# Fitting a helical minibinder to an aromatic surface

How does a small protein grip a surface that mixes large, oily rings with polar groups? Covering the rings shields them from water, but any polar group buried along with them needs a new hydrogen-bond partner. This is the problem posed by a site on a secreted protein from Streptomyces, approached here with an 86-residue minibinder.

Target sequence: MNRPVLALATTIALASALHIAQRRQQHRQSLELAVHQAHGRMLEVATTHPDLDPIWVRNHPDHVKDDESGPLLMCQWWLEFWRTGLNLRVFTPAILRQNARNFMQDPTALKAWALTRHGRALQSRGRWDRLHVALLDAAFEEAGGPSQYPELELAPASAL

Starting binder: SIVAKKNKELSEKAKDYMIPFLKTLAKPDFDGDALLAKIDSQEKETMAELKEVKANPELKNSGLFFEQNFTALFAIERKMLAIKTS

A model of the two together, with the target as the first chain:
Amino acid sequence: MNRPVLALATTIALASALHIAQRRQQHRQSLELAVHQAHGRMLEVATTHPDLDPIWVRNHPDHVKDDESGPLLMCQWWLEFWRTGLNLRVFTPAILRQNARNFMQDPTALKAWALTRHGRALQSRGRWDRLHVALLDAAFEEAGGPSQYPELELAPASAL
Amino acid sequence: SIVAKKNKELSEKAKDYMIPFLKTLAKPDFDGDALLAKIDSQEKETMAELKEVKANPELKNSGLFFEQNFTALFAIERKMLAIKTS
């Protein structure tokens, strides 16, 4: 196991321990930042080791081609960034709505949302996660996303 | 297109800032003052660039989009740094 993987594992362990201690003190911010940090390190691994498949590529082998995985992973980073920023109140709902509308103008971003929206809805926790999904869904529908990916609308993309 | 190319460039810039920040934050002996100074420098450079992007009518919406998102990125980085050094 190389040094970047060891550094990630150490950081995750520290973040988990900090979460437990601070949960009793109601420090939601530390958990969200630790999750965001872990996601950023997954993006780092994917960009420095192009032979590694992102987890979402393995979950959707029929819908994602090899040359799409990098661009789609970048879109997933933006989606997690906005979810984290909304939970930390770094974004207002109005700013997120505008970001979502601009995001959905990119065909790669539209596909990234189509692939993951049902899974994100099932995994949402609390008010801010639900608002994140609702604002992204509204922009997706406005951009014609459901009609462009009808096969993804009938089967949950992240089921299992 | 000029918009698609600029959007890709700015998205890569956000990645190129975040990944080294996370690498530095993971080190047990990182210099917090140096990292904060780097965030300040990157924000100044980025906001100056985005001022020029917004001044181009073809890129105004891209400039506004990325200005809001880079502001949030630097705010999140400062929050992460503050937690790690507290």
């Amino acid at each position: 196991m190389n040094r970047p993987v060891l550094a990630l594992a150490t950081t995750i362990a520290l973040a988990s321990a900090l979460h437990i201690a601070q949960r009793r003190q109601q420090h939601r911010q530390s958990l969200e930042l630790a999750v965001h940090q872990a996601h950023g390190r997954m993006l780092e691994v994917a960009t420095t080791h192009p032979d590694l498949d992102p987890i979402w590529v393995r979950n959707h082998p029929d819908h994602v081609k090899d040359d799409e995985s990098g661009p789609l992973l970048m879109c997933q980073w933006w989606l997690e960034f906005w979810r984290t920023g909304l939970n930390l109140r770094v974004f207002t709902p109005a700013i997120l709505r505008q970001n979502a509308r601009n995001f959905m103008q990119d065909p790669t971003a539209l596909k990234a949302w189509a692939l993951t929206r049902h899974g994100r809805a099932l995994q949402s926790r609390g008010r801010w996660d639900r608002l994140h999904v609702a604002l992204l869904d509204a922009a997706f529908e406005e951009a014609g996303g459901p009609s462009q990916y009808p096969e993804l609308e009938l089967a949950p993309a992240s089921a299992l | 297109s000029i918009v698609a190319k600029k959007n890709k460039e700015l998205s890569e810039k956000a990645k190129d800032y975040m990944i080294p920040f996370l690498k530095t934050l993971a080190k047990p002996d990182f210099d917090g003052d140096a990292l904060l100074a780097k965030i300040d420098s990157q924000e100044k450079e980025t906001m100056a660039e985005l001022k020029e992007v917004k001044a181009n009518p073809e890129l105004k919406n891209s400039g506004l989009f990325f200005e809001q998102n880079f502001t949030a990125l630097f705010a999140i980085e400062r929050k992460m740094l503050a937690i790690k050094t507290s």

Every structure and outcome here comes from computer modelling, and none has been measured.

The binder meets the target through helices 1 and 3. Each round mutates the parent, meaning the best design so far, and is compared with it. All mutations are in the binder.

## Helix 3 and the target's loop

Round 1. What happens with valine in place of Ile76, tyrosine in place of Lys79 and phenylalanine in place of Met80? In the target, Ile76 touches Phe81, Lys79 touches the loop residue Val90, and Met80 touches Leu33 and Gln37.

Result: The variant ranks worse, and the parent stays. Its position on the target is uncertain, so the contacts offer no explanation, and no single mutation can be blamed.

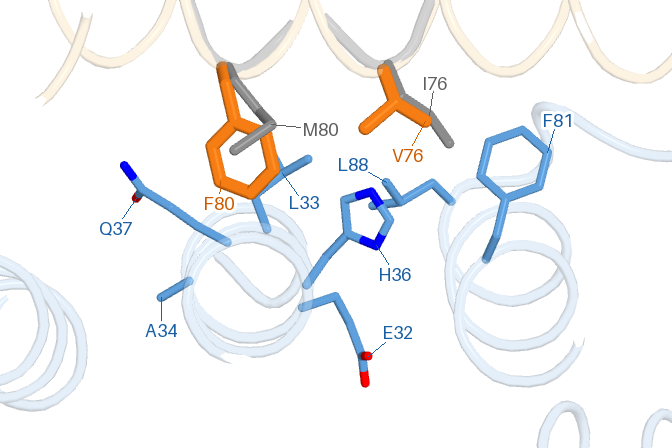
Phenylalanine at 80 and valine at 76, overlaid on the parent's pose near target Leu33, Gln37 and Phe81, with old side chains gray, new ones orange and target residues blue. Throughout, dashed lines are the polar contacts of just the one model drawn; the description keeps to bonds found in a majority of the models.

Round 2. How does the binder fare with proline in place of Lys79, which rests on target Val90?

Result: It scores below the parent, with no reliable placement. Proline lacks the backbone NH that a helix uses for hydrogen bonding, so it may distort helix 3.

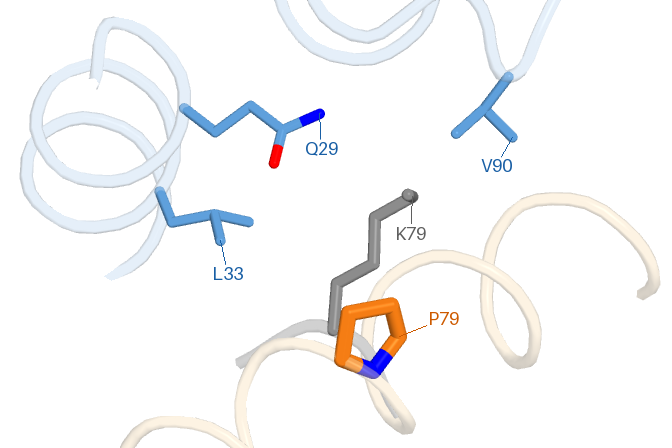
Proline at 79, overlaid on the parent's pose near target Leu33 and Val90.

Round 3. Further along the helix, Ile83 lies against target Leu33. What is the effect of tyrosine in place of Ile83?

Result: This design is expected to be a weaker binder. The model cannot place it with confidence, leaving open whether the ring's size or its hydroxyl is the difficulty.

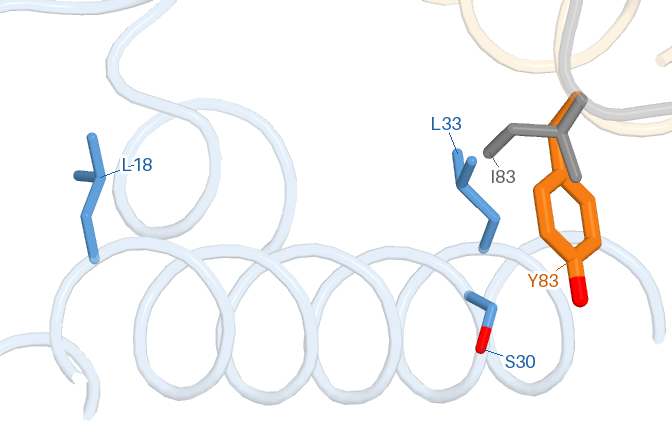
Tyrosine at 83 with target Ser30 and Leu33.

Round 4. What about tyrosine in place of Gln68, a helix 3 residue touching target Ile95?

Result: The mutation underperforms in silico and is dropped. A ring beside isoleucine is chemically reasonable, but no dependable pose emerges to show why it loses.

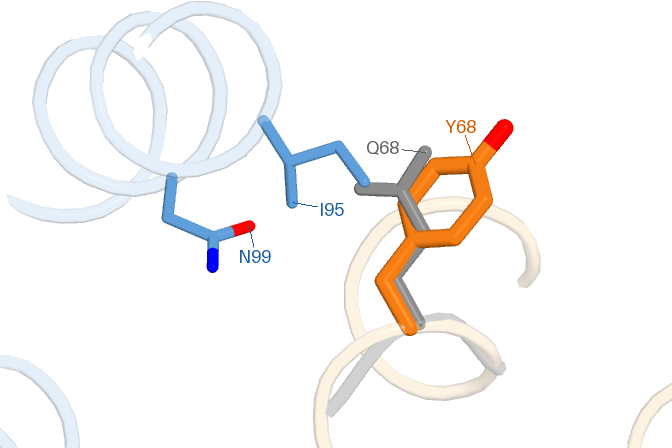
Tyrosine at 68, overlaid on the parent's pose near target Ile95 and Asn99.

## The two helices around target His36 and Phe81

Round 5. On helix 1, Leu22 sits against target Gln37 and Gly40. What follows from tyrosine in place of Leu22?

Result: The variant scores above the parent and replaces it. Tyr22 keeps both contacts and also lies against target His36, forming a hydrogen bond with it, while binder Ile83 picks up target Gln29. In this pose, the ring probably covers the space beside the glycine while reaching a polar partner that leucine cannot use.

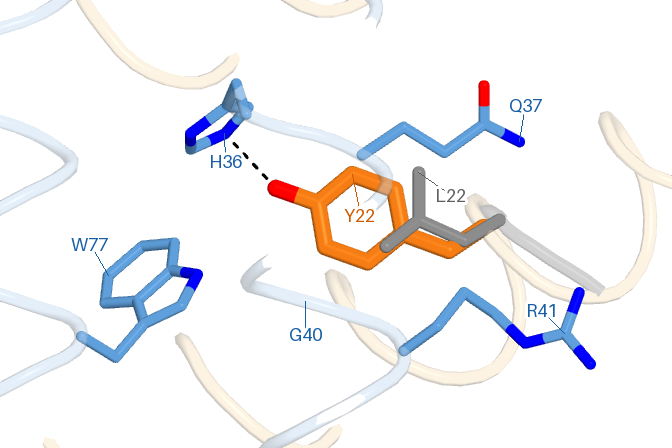
Tyrosine at 22 with target His36, Gln37 and Gly40.

Round 6. Ile76, on helix 3, leans on target Phe81. How does tryptophan in place of Ile76 compare?

Result: It ranks far worse, and no trustworthy pose is found. Both side chains are hydrophobic, so the bulk of the double ring is a plausible cause.

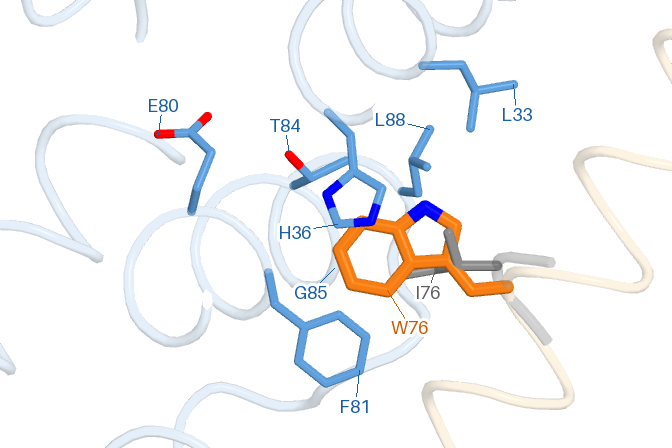
Tryptophan at 76 with target Phe81, Thr84, Gly85 and Leu88.

Round 7. What does phenylalanine in place of Met18 do on helix 1, where the methionine touches target Trp77?

Result: The design underperforms the parent in silico. Phe18 retains Trp77 and adds target His36 and Gly40, but binder Ile83 loses its contact with target Ser30. A rigid ring may shift the binder where flexible methionine adapts. Touching more residues does not guarantee a better fit.

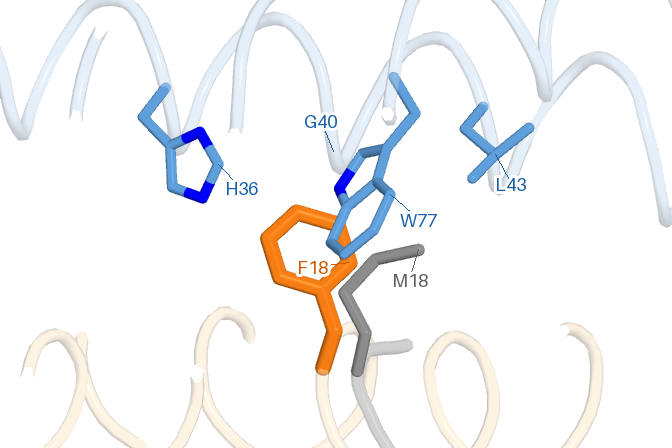
Phenylalanine at 18 with target His36, Gly40 and Trp77.

Round 8. Asn69, on helix 3, nestles against target Trp78 and Phe81 and hydrogen-bonds to target Trp82 and Asn99. What happens with arginine in place of Asn69?

Result: A much weaker binder is expected, and its placement is unresolved. Arginine probably brings too much length and an unpaired charge to a spot where a neutral amide can both donate and accept hydrogen bonds.

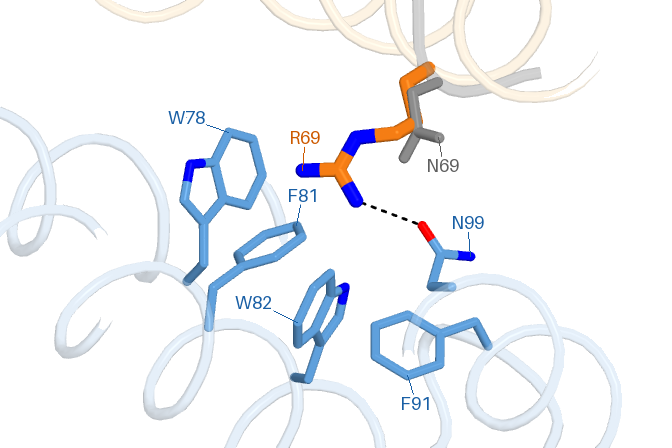
Arginine at 69 with target Trp78, Phe81, Trp82 and Asn99.

Round 9. How does glutamine in place of Lys79 affect helix 3, where the lysine meets target Val90?

Result: The variant scores below the parent. Gln79 only grazes target Leu33, Leu88 and Val90, and binder Ile83 loses target Ser30. Lysine's longer hydrocarbon stem may lie better against this nonpolar patch.

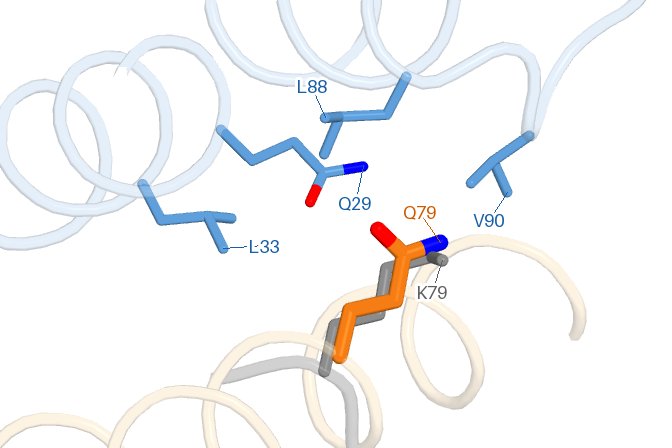
Glutamine at 79 with target Leu33, Leu88 and Val90.

Round 10. Tyr22 covers target His36, Gln37 and Gly40 and hydrogen-bonds to the histidine. What is the effect of glutamine in place of Tyr22?

Result: It ranks worse, so tyrosine stays. Gln22 makes only faint contact with those residues, the hydrogen bond disappears, and binder Ile83 again loses target Ser30. A polar tip seems insufficient without a substantial nonpolar surface behind it.

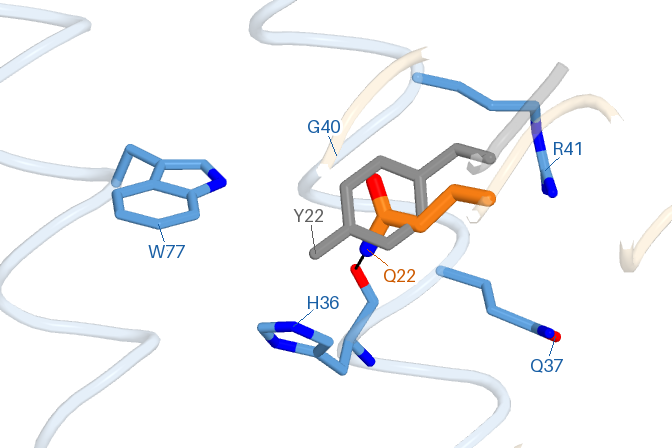
Glutamine at 22 with target His36, Gln37 and Gly40.

## The target's tryptophans and the helix 1 edge

Round 11. What comes of valine in place of Ala14, histidine in place of Asn69 and asparagine in place of Ile76? Ala14 on helix 1 touches target Trp78, Asn69 hydrogen-bonds to target Trp82 and Asn99, and Ile76 touches target Phe81.

Result: The combination scores far below the parent and has no settled pose. Crowding at 14, altered hydrogen bonding at 69 and lost hydrophobic contact at 76 are all possible, but cannot be separated.

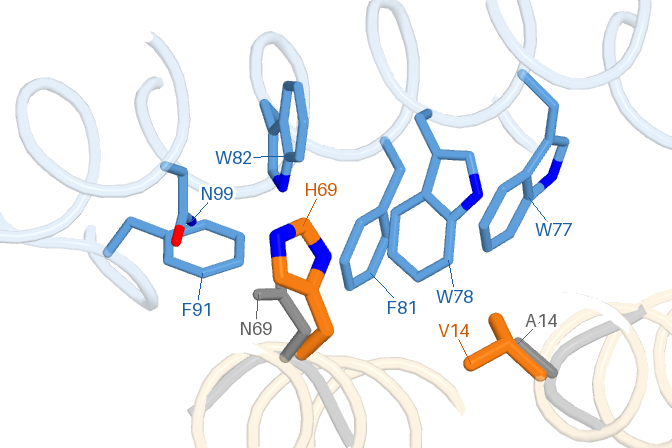
Histidine at 69 and valine at 14, overlaid on the parent's pose near target Trp78, Trp82 and Asn99.

Round 12. How does helix 3 fare with tyrosine in place of Phe65, leucine in place of Asn69 and methionine in place of Lys79? Phe65 contacts target Trp82, Asn99 and Asn102, Asn69 hydrogen-bonds to Trp82 and Asn99, and Lys79 meets target Val90.

Result: This variant underperforms badly in silico and cannot be placed reliably. Leucine cannot supply asparagine's side-chain hydrogen bonds, which may matter, although the other mutations could contribute too.

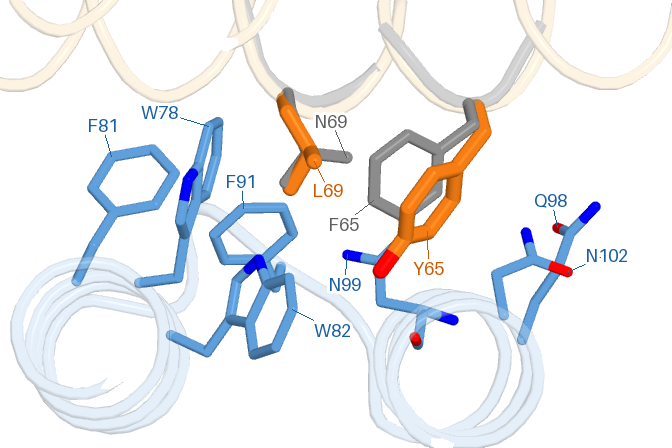
Leucine at 69 and tyrosine at 65, overlaid on the parent's pose near target Trp82, Asn99 and Asn102.

Round 13. Lys23, on helix 1, forms a salt bridge with target Glu44. What happens with histidine in place of Lys23?

Result: The two designs rank about level, and the parent is retained. His23 only brushes Glu44. The salt bridge apparently contributes little, as is common for charge pairs exposed to water.

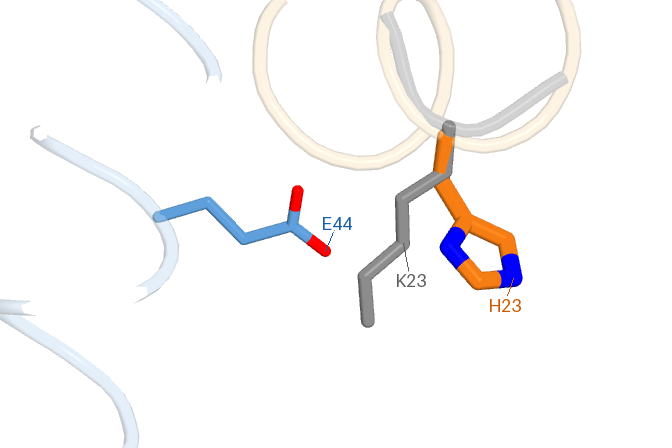
Histidine at 23 with target Glu44.

Round 14. What comes of lysine in place of Glu58, tryptophan in place of Phe65 and glutamine in place of Asn69? Glu58 sits in a binder loop without lasting target contact. Phe65 lies against target Trp82, Asn99 and Asn102, while Asn69 touches target Trp78 and Phe81 and hydrogen-bonds to Trp82 and Asn99.

Result: The variant is expected to be a much stronger binder, and all three mutations enter the new parent. Trp65 contacts target Trp78 and Trp82 and hydrogen-bonds to Asn99. Gln69 gives up Phe81 but keeps Trp78 and both hydrogen bonds. Lys58 makes no lasting contact either.

Elsewhere, binder Lys15, Ala75 and Ile76 gain target Trp77, Val90 and Gly85, respectively. Binder Ala14 loses target Trp78, Met80 loses target Gln37, and Tyr22 loses its hydrogen bond to target His36. A larger ring beside a preserved amide plausibly suits this aromatic and polar patch, but no mutation can be credited alone.

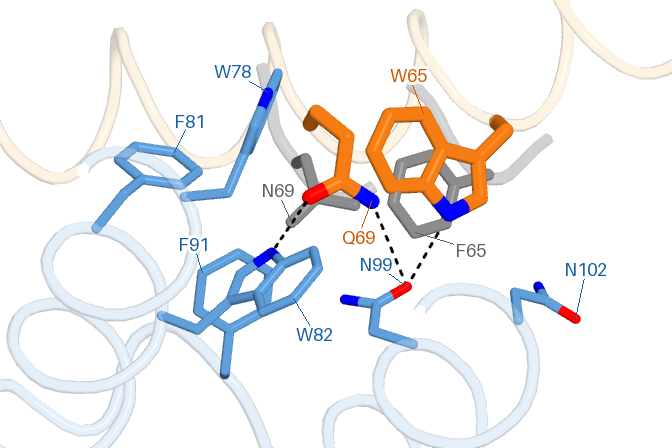
Glutamine at 69 and tryptophan at 65 with target Trp78, Trp82 and Asn99.

Round 15. What about arginine in place of Tyr22, serine in place of Phe66 and tryptophan in place of Gln69? Tyr22 now touches target Gly40, Phe66 and Gln69 both touch target Trp78, and Gln69 hydrogen-bonds to target Trp82 and Asn99.

Result: The design ranks far worse, with no convincing pose. Losing the ring at 66 or the amide at 69 could be costly, as could the charge at 22, but their shares are unknown.

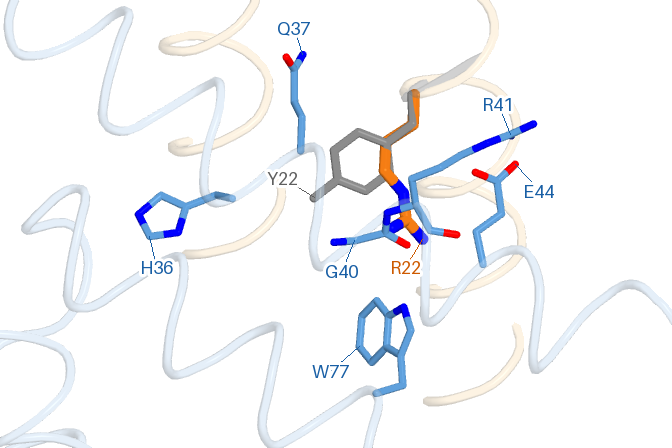
Arginine at 22, overlaid on the parent's pose near target His36, Gln37 and Gly40.

## Nonpolar contacts across the site

Round 16. How does leucine in place of Tyr22 compare in this parent, where the tyrosine rests on target Gly40?

Result: It outperforms the parent in silico and is carried forward. Leu22 settles against target His39, Met42 and Leu43. Binder Ser11 gains target Met74, Ala14 regains target Trp78, and Lys23 reaches target Leu43.

This reverses round 5. The changed partners suggest that helix 1 now sits differently. With tyrosine's hydrogen bond already gone, leucine may better suit the nonpolar neighbors within reach. A residue's value can depend on the rest of the design.

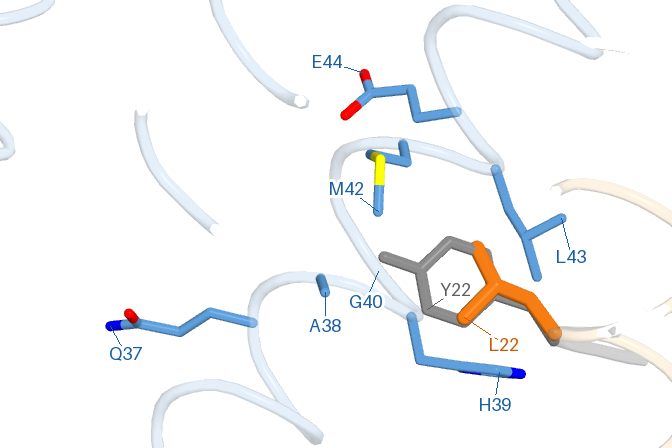
Leucine at 22 with target His39, Met42 and Leu43.

Round 17. Met80, on helix 3, now lies against target Val35 and Leu88. What does isoleucine in place of Met80 do?

Result: It scores about the same, and methionine stays. Ile80 touches the same residues, suggesting that either medium-sized hydrophobic side chain serves.

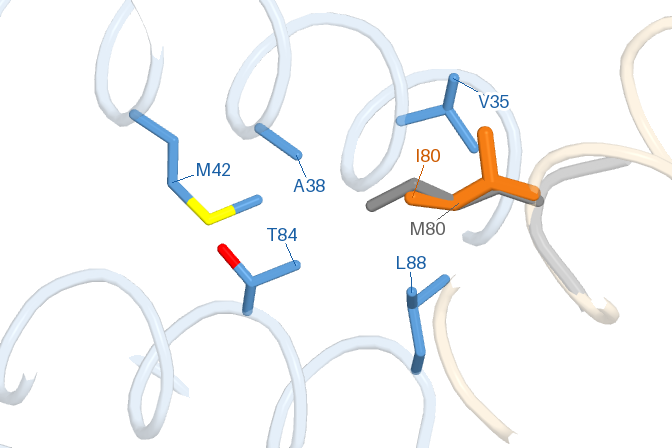
Isoleucine at 80 with target Val35 and Leu88.

Round 18. What is the effect of leucine in place of Phe66, the helix 3 residue lying against target Trp78?

Result: The variant scores far below the parent, and its pose is uncertain. Leucine is also hydrophobic, so phenylalanine's larger, flat surface probably matters, either against the tryptophan or in supporting the binder's fold.

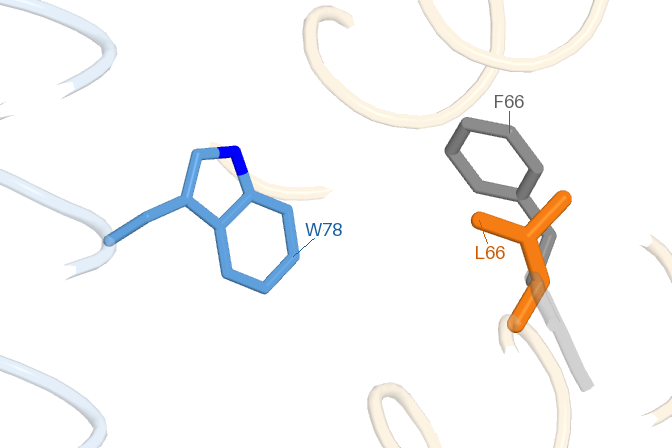
Leucine at 66 with target Trp78.

## What this target wants from a binder

The best design comes from round 16. It ranks far better than the start and has a confidently predicted interface. It differs only by Lys58, Trp65 and Gln69, since position 22 has returned to leucine.

Final binder: SIVAKKNKELSEKAKDYMIPFLKTLAKPDFDGDALLAKIDSQEKETMAELKEVKANPKLKNSGLWFEQQFTALFAIERKMLAIKTS

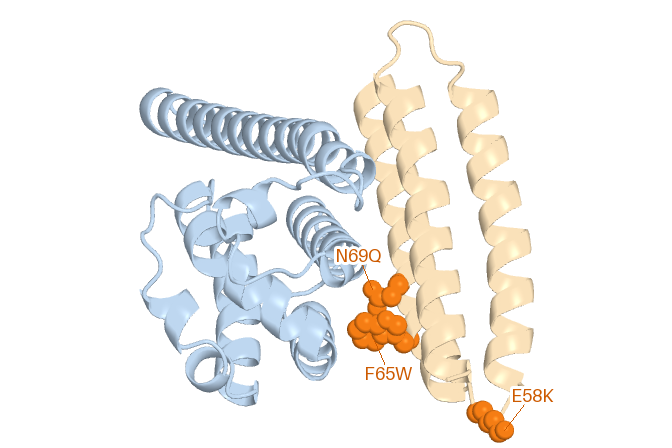
The whole final complex, with the target pale blue, the binder pale orange and side chains that differ from the start as orange spheres.

The predictions favor aromatic rings and a neutral amide at the core of helix 3. Trp65 covers target Trp82, Asn99 and Asn102, Phe66 meets target Trp78, and Gln69 hydrogen-bonds to Trp82 and Asn99. Every variant lacking an amide at 69 ranks far worse, although only arginine is tested alone.

Around this core, the models favor moderately sized nonpolar side chains. Ile76 fits against target Phe81, Gly85 and Val90, methionine or isoleucine at 80 meets target Val35 and Leu88, and Ile83 reaches target Leu31, Glu32 and Val35. Lys79 lies along target Leu88 and hydrogen-bonds to its backbone. On helix 1, flexible Met18 contacts target Met42, Trp77 and Phe81, while Leu22 covers target His39, Met42 and Leu43. The early salt bridge from position 23 appears dispensable.

The predictions argue against leucine at 66, arginine at 69, proline or glutamine at 79, glutamine at 22, and the bulky rings tried at 18, 68, 76 and 83. Most of those comparisons use earlier parents, and position 22 shows that a preference is worth testing again when the modelled pose shifts.